Q: What is the target?

A: A bacterial 2-oxoacid:acceptor oxidoreductase delta subunit, from the pyruvate/2-ketoisovalerate family.

Q: The target sequence is: MPRPVFNGEKCKACEMCVQACPKKILELGETFNGKGYNIVRCQDEAACIGCMMCAKMCPDSVIEIHK

My starting antibody Fv is: VH: EVQLVESGGGLVQPGGSLRLSCAASGFTFRDYWMNWVRQAPGKGLEWVGEISRGTSPYTTHYAESVKGRFTISRDDSKNSLYLQMNSLKTEDTAVYYCARLITGYGGGGGFFMYFDPWGQGTTVTVSS VL: DIVMTQTPLSLSVTPGQPASISCKSSQSLLFGNYNNFFNWVLQKPGQSPQRLIYEVSNRASGVPDRFSGSGSGTDFTLKISRVEAEDVGVYYCMQFLGPTTFGQGTKLEIK

Structure prediction before any mutation:
């Protein structure tokens, strides 16, 4: 099943992917990267439909969709 | 100037193979999802497939009509997009365009996508 | 796949008169909190396609304000308030919600 995978060190906490997810399963987490940004996380991987919207919208190429 | 230039089209027999190239300039190629779209003679536009940005492994998606026969790849060091076409059929006869996907946000949380630019196209003819 | 159906497929218009093109999708293009994943593309004679209107109603740079787009869900419309000779070509609607698909195209001619 599809699931988002994050390169957390690239995340700048912009939340573009949070807005782009039609299932509303992405959020800023409590883990910080080395640059001090909160890293985006997926709160319900089972709800991911593999639409790629989050990956397409992230300006920093943080997100890939793995099956 | 942002530009996409396709090449590699030609005449090929059914069952044959052909590789198309799309040379990009005027922008940071590796930052963009890229697409192939084709147009059969006298017909409308048909999306062929897409490839993700960033680093390998790339995510690709294909129209059902070409799945298993066509492979999209990219070489970011050469600012180039490729379409490998195998097991060609007469139905694959078309002008093939590459297109850059633009994404962004509108006011009020809106979300948009469009192709810009499109290349000039390269012609593939599959005929005996 | 999401089917995009345009009407009419051909349109002949006297210069200065309005034109209207309809596009219907086989399923709603509204998803989540986002506006419709719907665009209009123009292919002028002998040219590659070019963007015209994105996100239903936003004109691309350089597109005159006589072009307007509207609609939501499954029903979308492109209007040209006063057709000019430079407007000839084939107009395609398209969607990005699923695998990208296009309408059949509407050929606009001047009579």
């Amino acid at each position: 099943m599809p699931r988002p995978v994050f390169n957390g060190e690239k995340c700048k906490a912009c939340e573009m992917c949070v807005q782009a997810c039609p299932k509303k399963i992405l959020e800023l987490g409590e883990t910080f990267n080395g640059k001090g940004y909160n890293i985006v996380r997926c709160q319900d991987e089972a709800a991911c439909i593999g639409c790629m919207m989050c990956a397409k919208m992230c300006p920093d190429s943080v997100i890939e969709i793995h099956k | 100037e942002v530009q996409l230039v396709e090449s590699g089209g030609g005449l090929v027999q059914p069952g044959g193979s052909l590789r198309l190239s799309c040379a990009a300039s005027g922008f940071t190629f590796r930052d963009y999802w890229m697409n192939w779209v084709r147009q059969a003679p006298g017909k409308g536009l048909e999306w062929v497939g897409e490839i993700s940005r960033g680093t390998s492994p790339y995510t690709t998606h294909y129209a059902e009509s070409v799945k298993g026969r066509f492979t999209i790849s990219r070489d970011d060091s050469k600012n180039s997009l490729y379409l490998q076409m195998n097991s060609l059929k007469t139905e694959d006869t078309a002008v093939y365009y590459c297109a850059r996907l633009i994404t962004g946000y509108g006011g009020g949380g809106g979300f948009f996508m469009y192709f810009d630019p499109w290349g000039q196209g390269t012609t593939v003819t599959v005929s005996s | 796949d999401i089917v995009m159906t345009q009407t009419p497929l051909s349109l002949s218009v006297t210069p200065g008169q309005p034109a209207s093109i309809s596009c219907k999708s086989s399923q709603s293009l509204l998803f989540g909190n986002y506006n419709n994943f719907f665009n209009w593309v123009l292919q002028k004679p002998g040219q590659s396609p070019q963007r015209l209107i994105y996100e239903v109603s936003n004109r691309a740079s350089g597109v005159p304000d006589r072009f307007s787009g509207s609609g939501s869900g499954t029903d979308f419309t492109l209007k040209i308030s006063r057709v000019e000779a430079e407007d000839v070509g084939v107009y395609y609607c398209m969607q990005f919600l699923g695998p990208t698909t296009f309408g059949q195209g509407t050929k606009l001619e001047i009579k």

Where is the site?

A: It is mostly helical, around M16, Q19, A20 and M52 to M57. Numbering is sequential along each chain; antibody residues carry VH or VL, and the rest are the target's. All structures and binding effects here are computed, not measured.

Q: Does VH W33D/L101T bind less well than the start, my initial template?

A: VH W33 in CDR-H1 rests against M52, A55 and K56, and VH L101 in CDR-H3 against K56. Yes, predicted binding is far weaker. No reliable pose emerges, perhaps because K56 loses its hydrophobic surroundings.

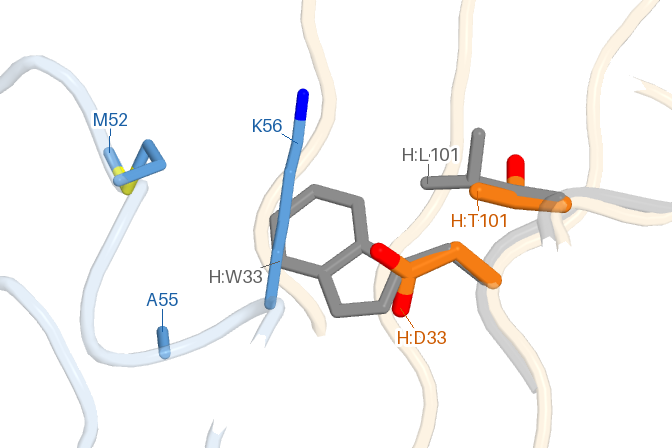
VH W33D/L101T near M52, A55 and K56, with old side chains gray, new ones orange and target residues blue. Each close-up shows one of several predicted models, with close polar atoms joined by dashes; a bond that most other predictions lack is treated as absent in the text.

Q: Would ordering VH T55Y/T103D give me a better binder?

A: VH T55 in CDR-H2 grazes E64; VH T103 touches K56 and M57 and hydrogen-bonds to K56's backbone. No, expect a worse binder. The pose is uncertain, leaving no new contacts to interpret.

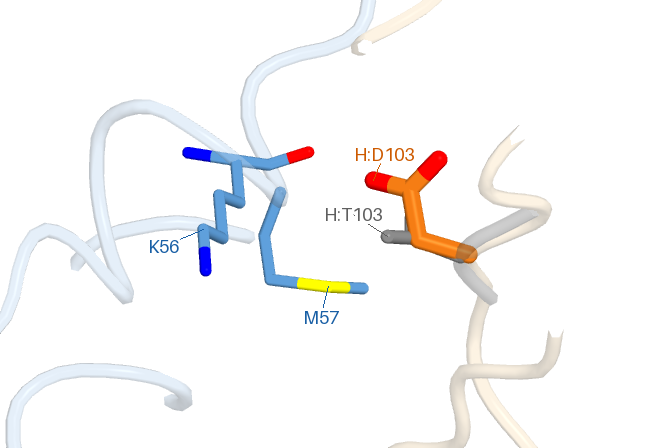
VH T103D beside K56 and M57.

Q: My budget covers only improvements. Does VH R53P/Y105R qualify?

A: VH R53 in CDR-H2 hydrogen-bonds to the A55, K56 and C58 backbones; VH Y105 in CDR-H3 touches M16. It doesn't; predicted binding is flat. Proline loses those bonds, while arginine keeps M16 and bonds to Q19, possibly compensating.

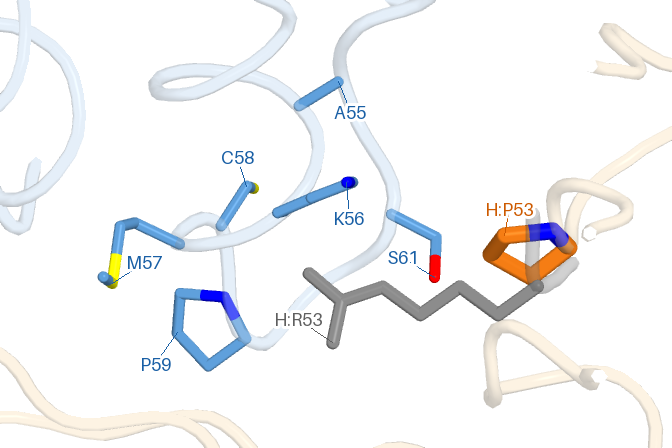
VH R53P near A55, K56, C58 and S61.

Q: Does VH Y105R/F111I with VL F31H leave binding unchanged?

A: VH Y105 touches M16, VH F111 in CDR-H3 meets A20 and M57, and VL F31 in CDR-L1 meets P22. No, predicted binding rises, making this the template. All those contacts survive. VH R105 bonds to C14's backbone, VH I111 adds Q19, and VL H31 touches A20 and bonds to Q19's backbone. VH G109's backbone also bonds to Q19. The new hydrogen bonds probably help, though no edit is isolated.

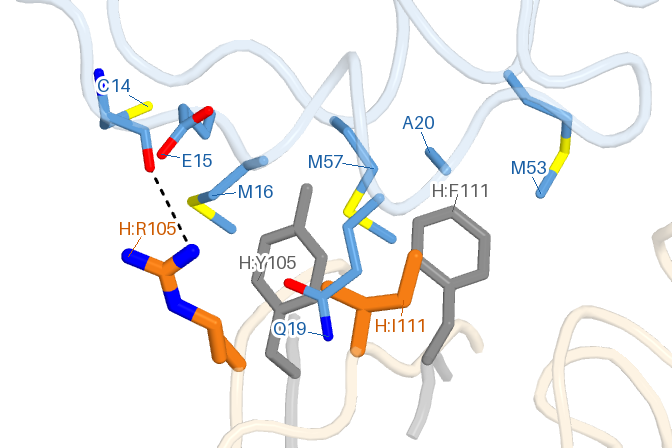
VH Y105R/F111I near C14, M16, Q19, A20 and M57.

Q: Is VH I111R with VL L97D better or worse?

A: VH I111 lies against Q19, A20 and M57; VL L97 in CDR-L3 brushes C51 and M53. It is predicted to be much worse. Arginine reaches M16 and bonds to Q19 but loses A20. Both new charges may suit this methionine-rich surface poorly.

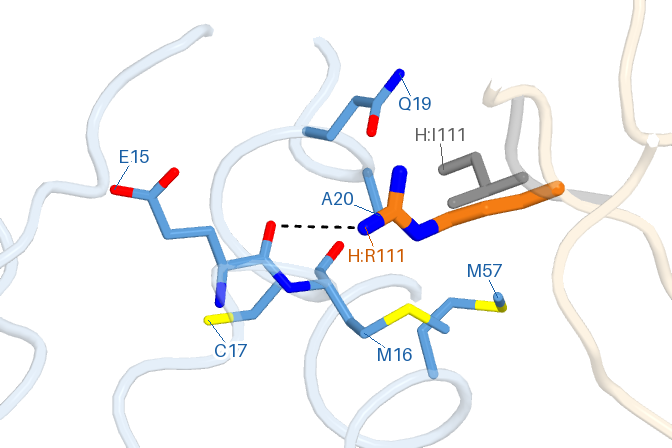
VH I111R among M16, Q19, A20 and M57.

Q: Does VL G32S/Y34G bind less well than the template?

A: In CDR-L1, VL G32 has no stable contact and VL Y34 hydrogen-bonds to Q19. No, it is predicted to bind better, and becomes the template. Serine skims C21, P22 and K24. The tyrosine's bond goes, but VL N33 gains one to Q19's backbone, suggesting that the slimmer loop settles differently.

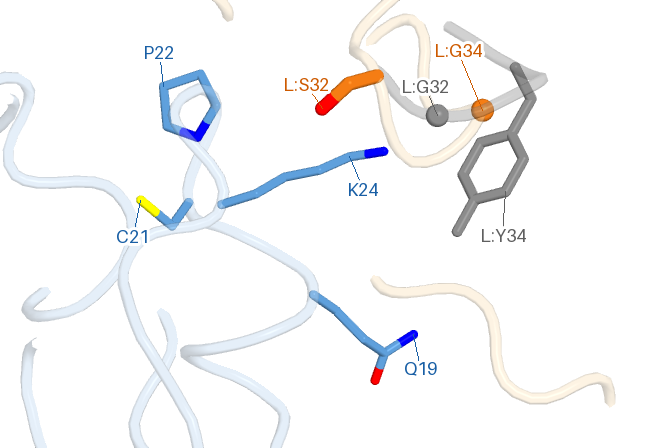
VL G32S/Y34G near Q19, C21, P22 and K24.

Q: Would ordering VH P57Y/G106R get me something better?

A: Neither VH P57 in CDR-H2 nor VH G106 in CDR-H3 steadily touches the target. No, expect a far worse binder. Tyrosine hydrogen-bonds to E64 and VH T55 meets S61, so the contacts don't explain the drop.

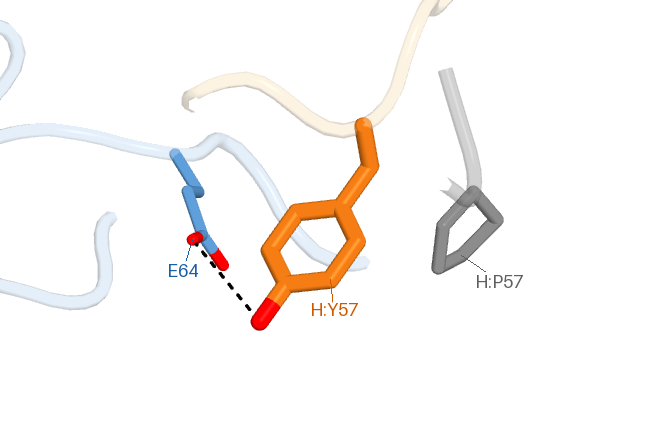
VH P57Y beside E64.

Q: Does VH P57Y with VL F38V earn a place in my budget?

A: Like VH P57, VL F38 in CDR-L1 lacks a lasting contact. It doesn't; predicted binding falls. Tyrosine again bonds to E64 and VL S32 meets K24, gains that leave the decline unexplained.

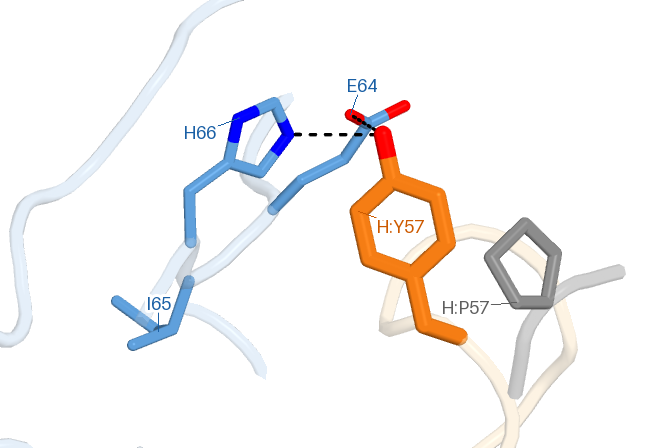
VH P57Y near E64, I65 and H66.

Q: Does VH P57Y/G108D leave binding unchanged?

A: Neither original residue, including VH G108 in CDR-H3, holds the target. No, modelled binding goes down. Tyrosine bonds to E64 and H66, while aspartate finds no partner. Losing glycine's flexibility might be the cost.

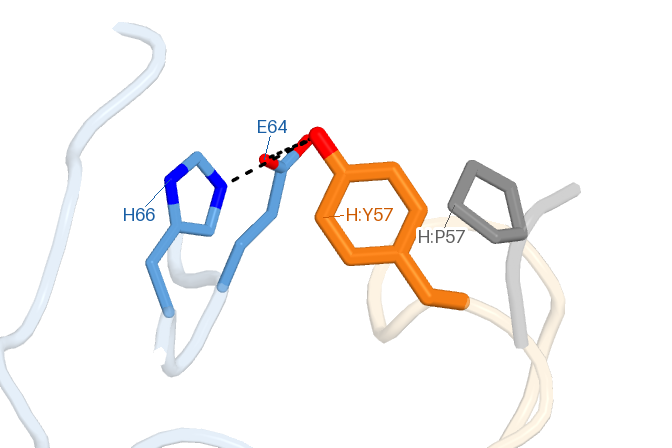
VH P57Y beside E64 and H66.

Q: Does VH R53G/I111P make a better or worse binder?

A: VH R53 bonds to S61 and the A55 and C58 backbones; VH I111 covers Q19, A20 and M57. A much worse one, by prediction. Glycine forfeits those bonds, proline loses Q19, and VH G109's bond disappears, probably loosening two loops at once.

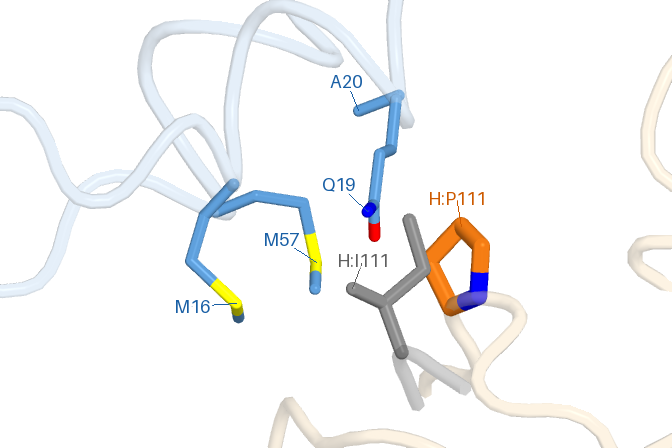
VH I111P near M16, Q19, A20 and M57.

Q: Does VH P57Y with VL N36S/F38V bind less well?

A: None of these, including VL N36 in CDR-L1, has a steady contact. Yes, it is predicted to bind less well. Tyrosine bonds to E64 and neither VL replacement engages, so adding the serine brings no evident rescue.

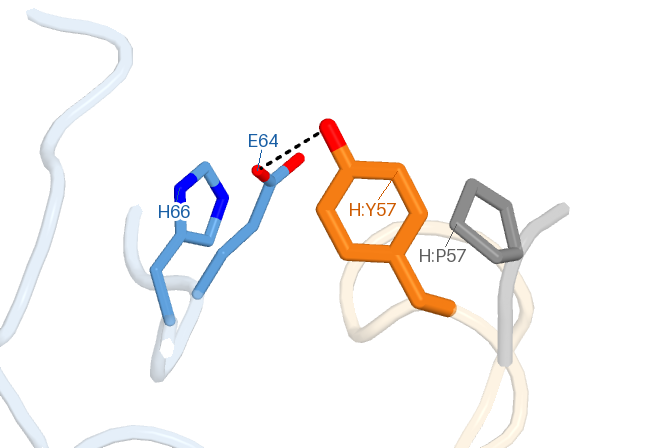
VH P57Y with E64 and H66.

Q: Would VH R53P/I111Y be a better binder to order?

A: VH R53 holds A55, C58 and S61; VH I111 meets Q19, A20 and M57. No, expect a far worse one. Proline disengages, tyrosine trades Q19 and A20 for M16, and VH R105 and VH G109 lose their hydrogen bonds. The larger ring may displace CDR-H3.

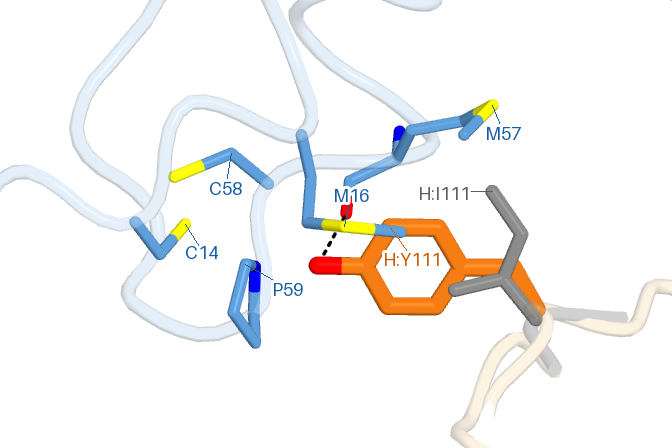
VH I111Y near C14, M16 and M57.

Q: Does VH G109K with VL F37L qualify for my budget?

A: VH G109's backbone bonds to Q19; VL F37 in CDR-L1 sits against M53. It doesn't; predicted binding drops sharply. Leucine keeps M53, but lysine only grazes Q19, which VH I111 and VL N33 also release. That network may need the glycine.

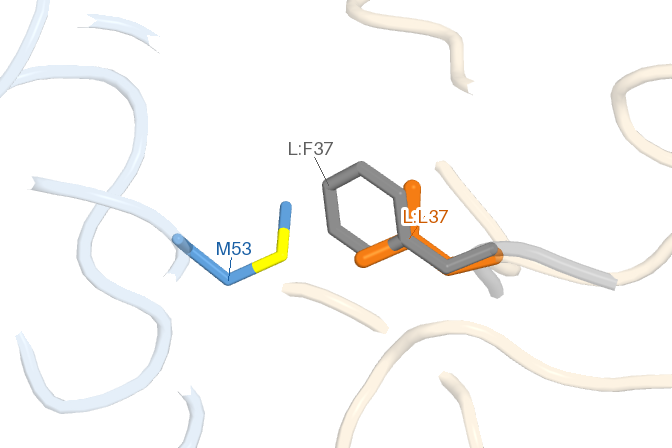
VL F37L beside M53.

Q: Is binding unchanged by VH G104T/R105Q?

A: VH G104 brushes M16 and M57; VH R105 touches M16 and bonds to Q19 and C14's backbone. No, computed binding falls steeply. Threonine makes no stable contact and glutamine keeps only Q19, perhaps lacking arginine's reach.

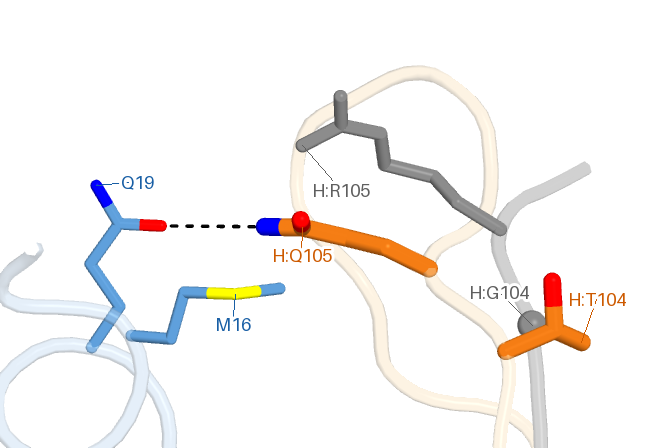
VH G104T/R105Q near M16 and Q19.

Q: Is VH P57Y/G106R with VL F38V better or worse?

A: None of the original residues keeps hold of the target. The prediction is worse. Tyrosine leans on E64 and VH T55 bonds to S61, which doesn't account for the loss.

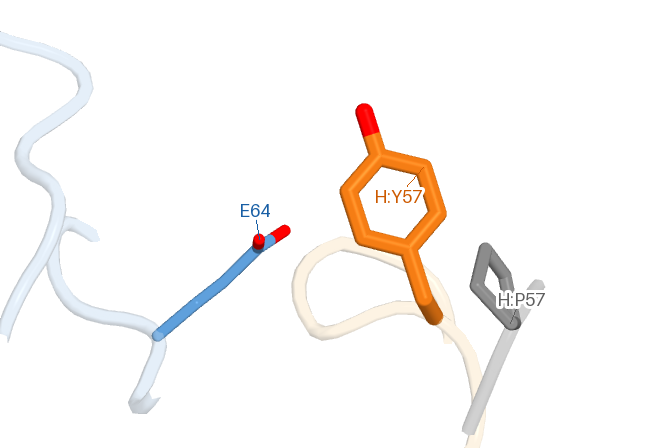
VH P57Y next to E64.

Q: Does VH I111S/F112Y bind less well?

A: VH I111 spans Q19, A20 and M57; VH F112 skims M57. Yes, far less well in the prediction. Tyrosine still skims M57, serine retains only M57, and VH R105 and VH G109 lose their hydrogen bonds. Serine may be too small and polar to brace the loop.

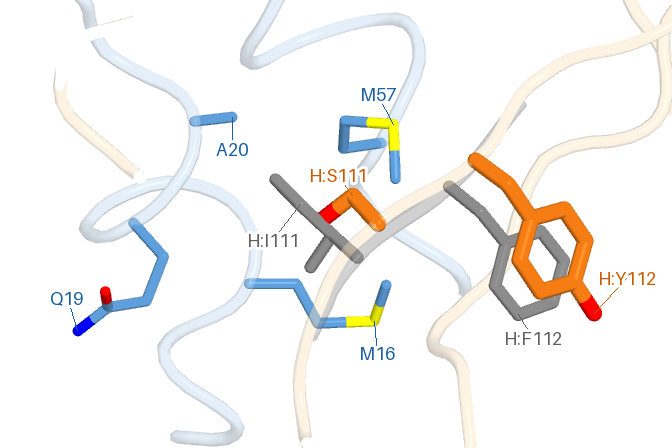
VH I111S/F112Y near M16, Q19, A20 and M57.

Q: Would ordering VH P57Y/Y58M give me a better binder?

A: Neither CDR-H2 residue steadily touches the target. Yes, expect a better binder, which becomes the template. VH Y57 lies along E64, I65 and H66 and bonds to K67's backbone, while VH T55 bonds to E64 and VH R53 to K56's backbone. VH M58 makes no stable contact. Since VH P57Y loses with its other partners, methionine may let the loop seat the ring differently.

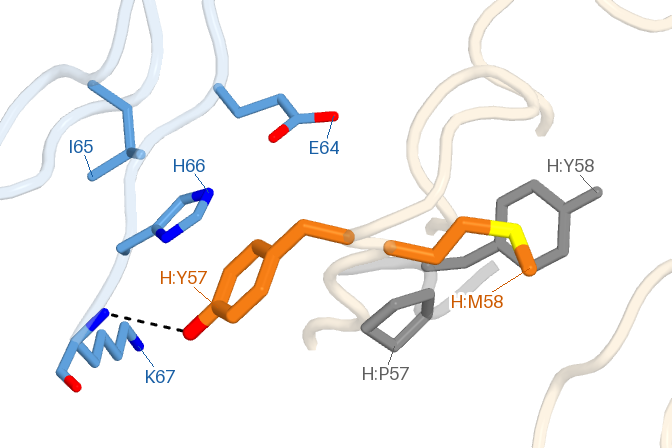
VH P57Y/Y58M near E64, I65, H66 and K67.

Q: Which design is best overall?

A: The one carrying VH P57Y/Y58M/Y105R/F111I and VL F31H/G32S/Y34G, predicted to bind far better than the start, with a confidently modelled interface.

Its sequence is: VH: EVQLVESGGGLVQPGGSLRLSCAASGFTFRDYWMNWVRQAPGKGLEWVGEISRGTSYMTTHYAESVKGRFTISRDDSKNSLYLQMNSLKTEDTAVYYCARLITGRGGGGGIFMYFDPWGQGTTVTVSS VL: DIVMTQTPLSLSVTPGQPASISCKSSQSLLHSNGNNFFNWVLQKPGQSPQRLIYEVSNRASGVPDRFSGSGSGTDFTLKISRVEAEDVGVYYCMQFLGPTTFGQGTKLEIK

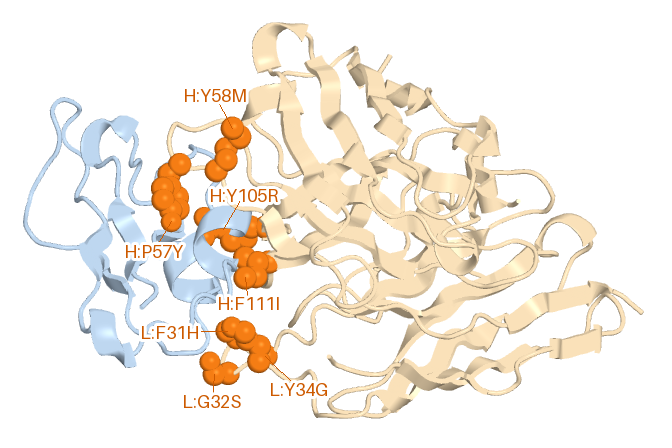
The final complex, target pale blue and binder pale orange, with side chains changed from the start as orange spheres.

Q: What does this target want from a binder?

A: The predictions favor hydrophobic cover over M52, M53, K56 and M57 from VH W33, VH L101, VH M113 and VL F37. VH E50 forms a salt bridge with K56, while VH R53 and VH T103 hydrogen-bond to the backbone there.

Around Q19, they favor a long hydrogen-bond donor at VH 105, glycine at VH 109, a branched aliphatic residue at VH 111, and a slimmer CDR-L1 whose VL H31 and VL N33 reach target backbone. Along E64 to K67, they favor VH Y57, but only alongside VH M58 among these variants.

They disfavor aspartate in place of the residues lining K56, and charged, small, rigid or bulky replacements for VH I111, although all these come with other edits. Extra contacts alone don't ensure better predicted binding.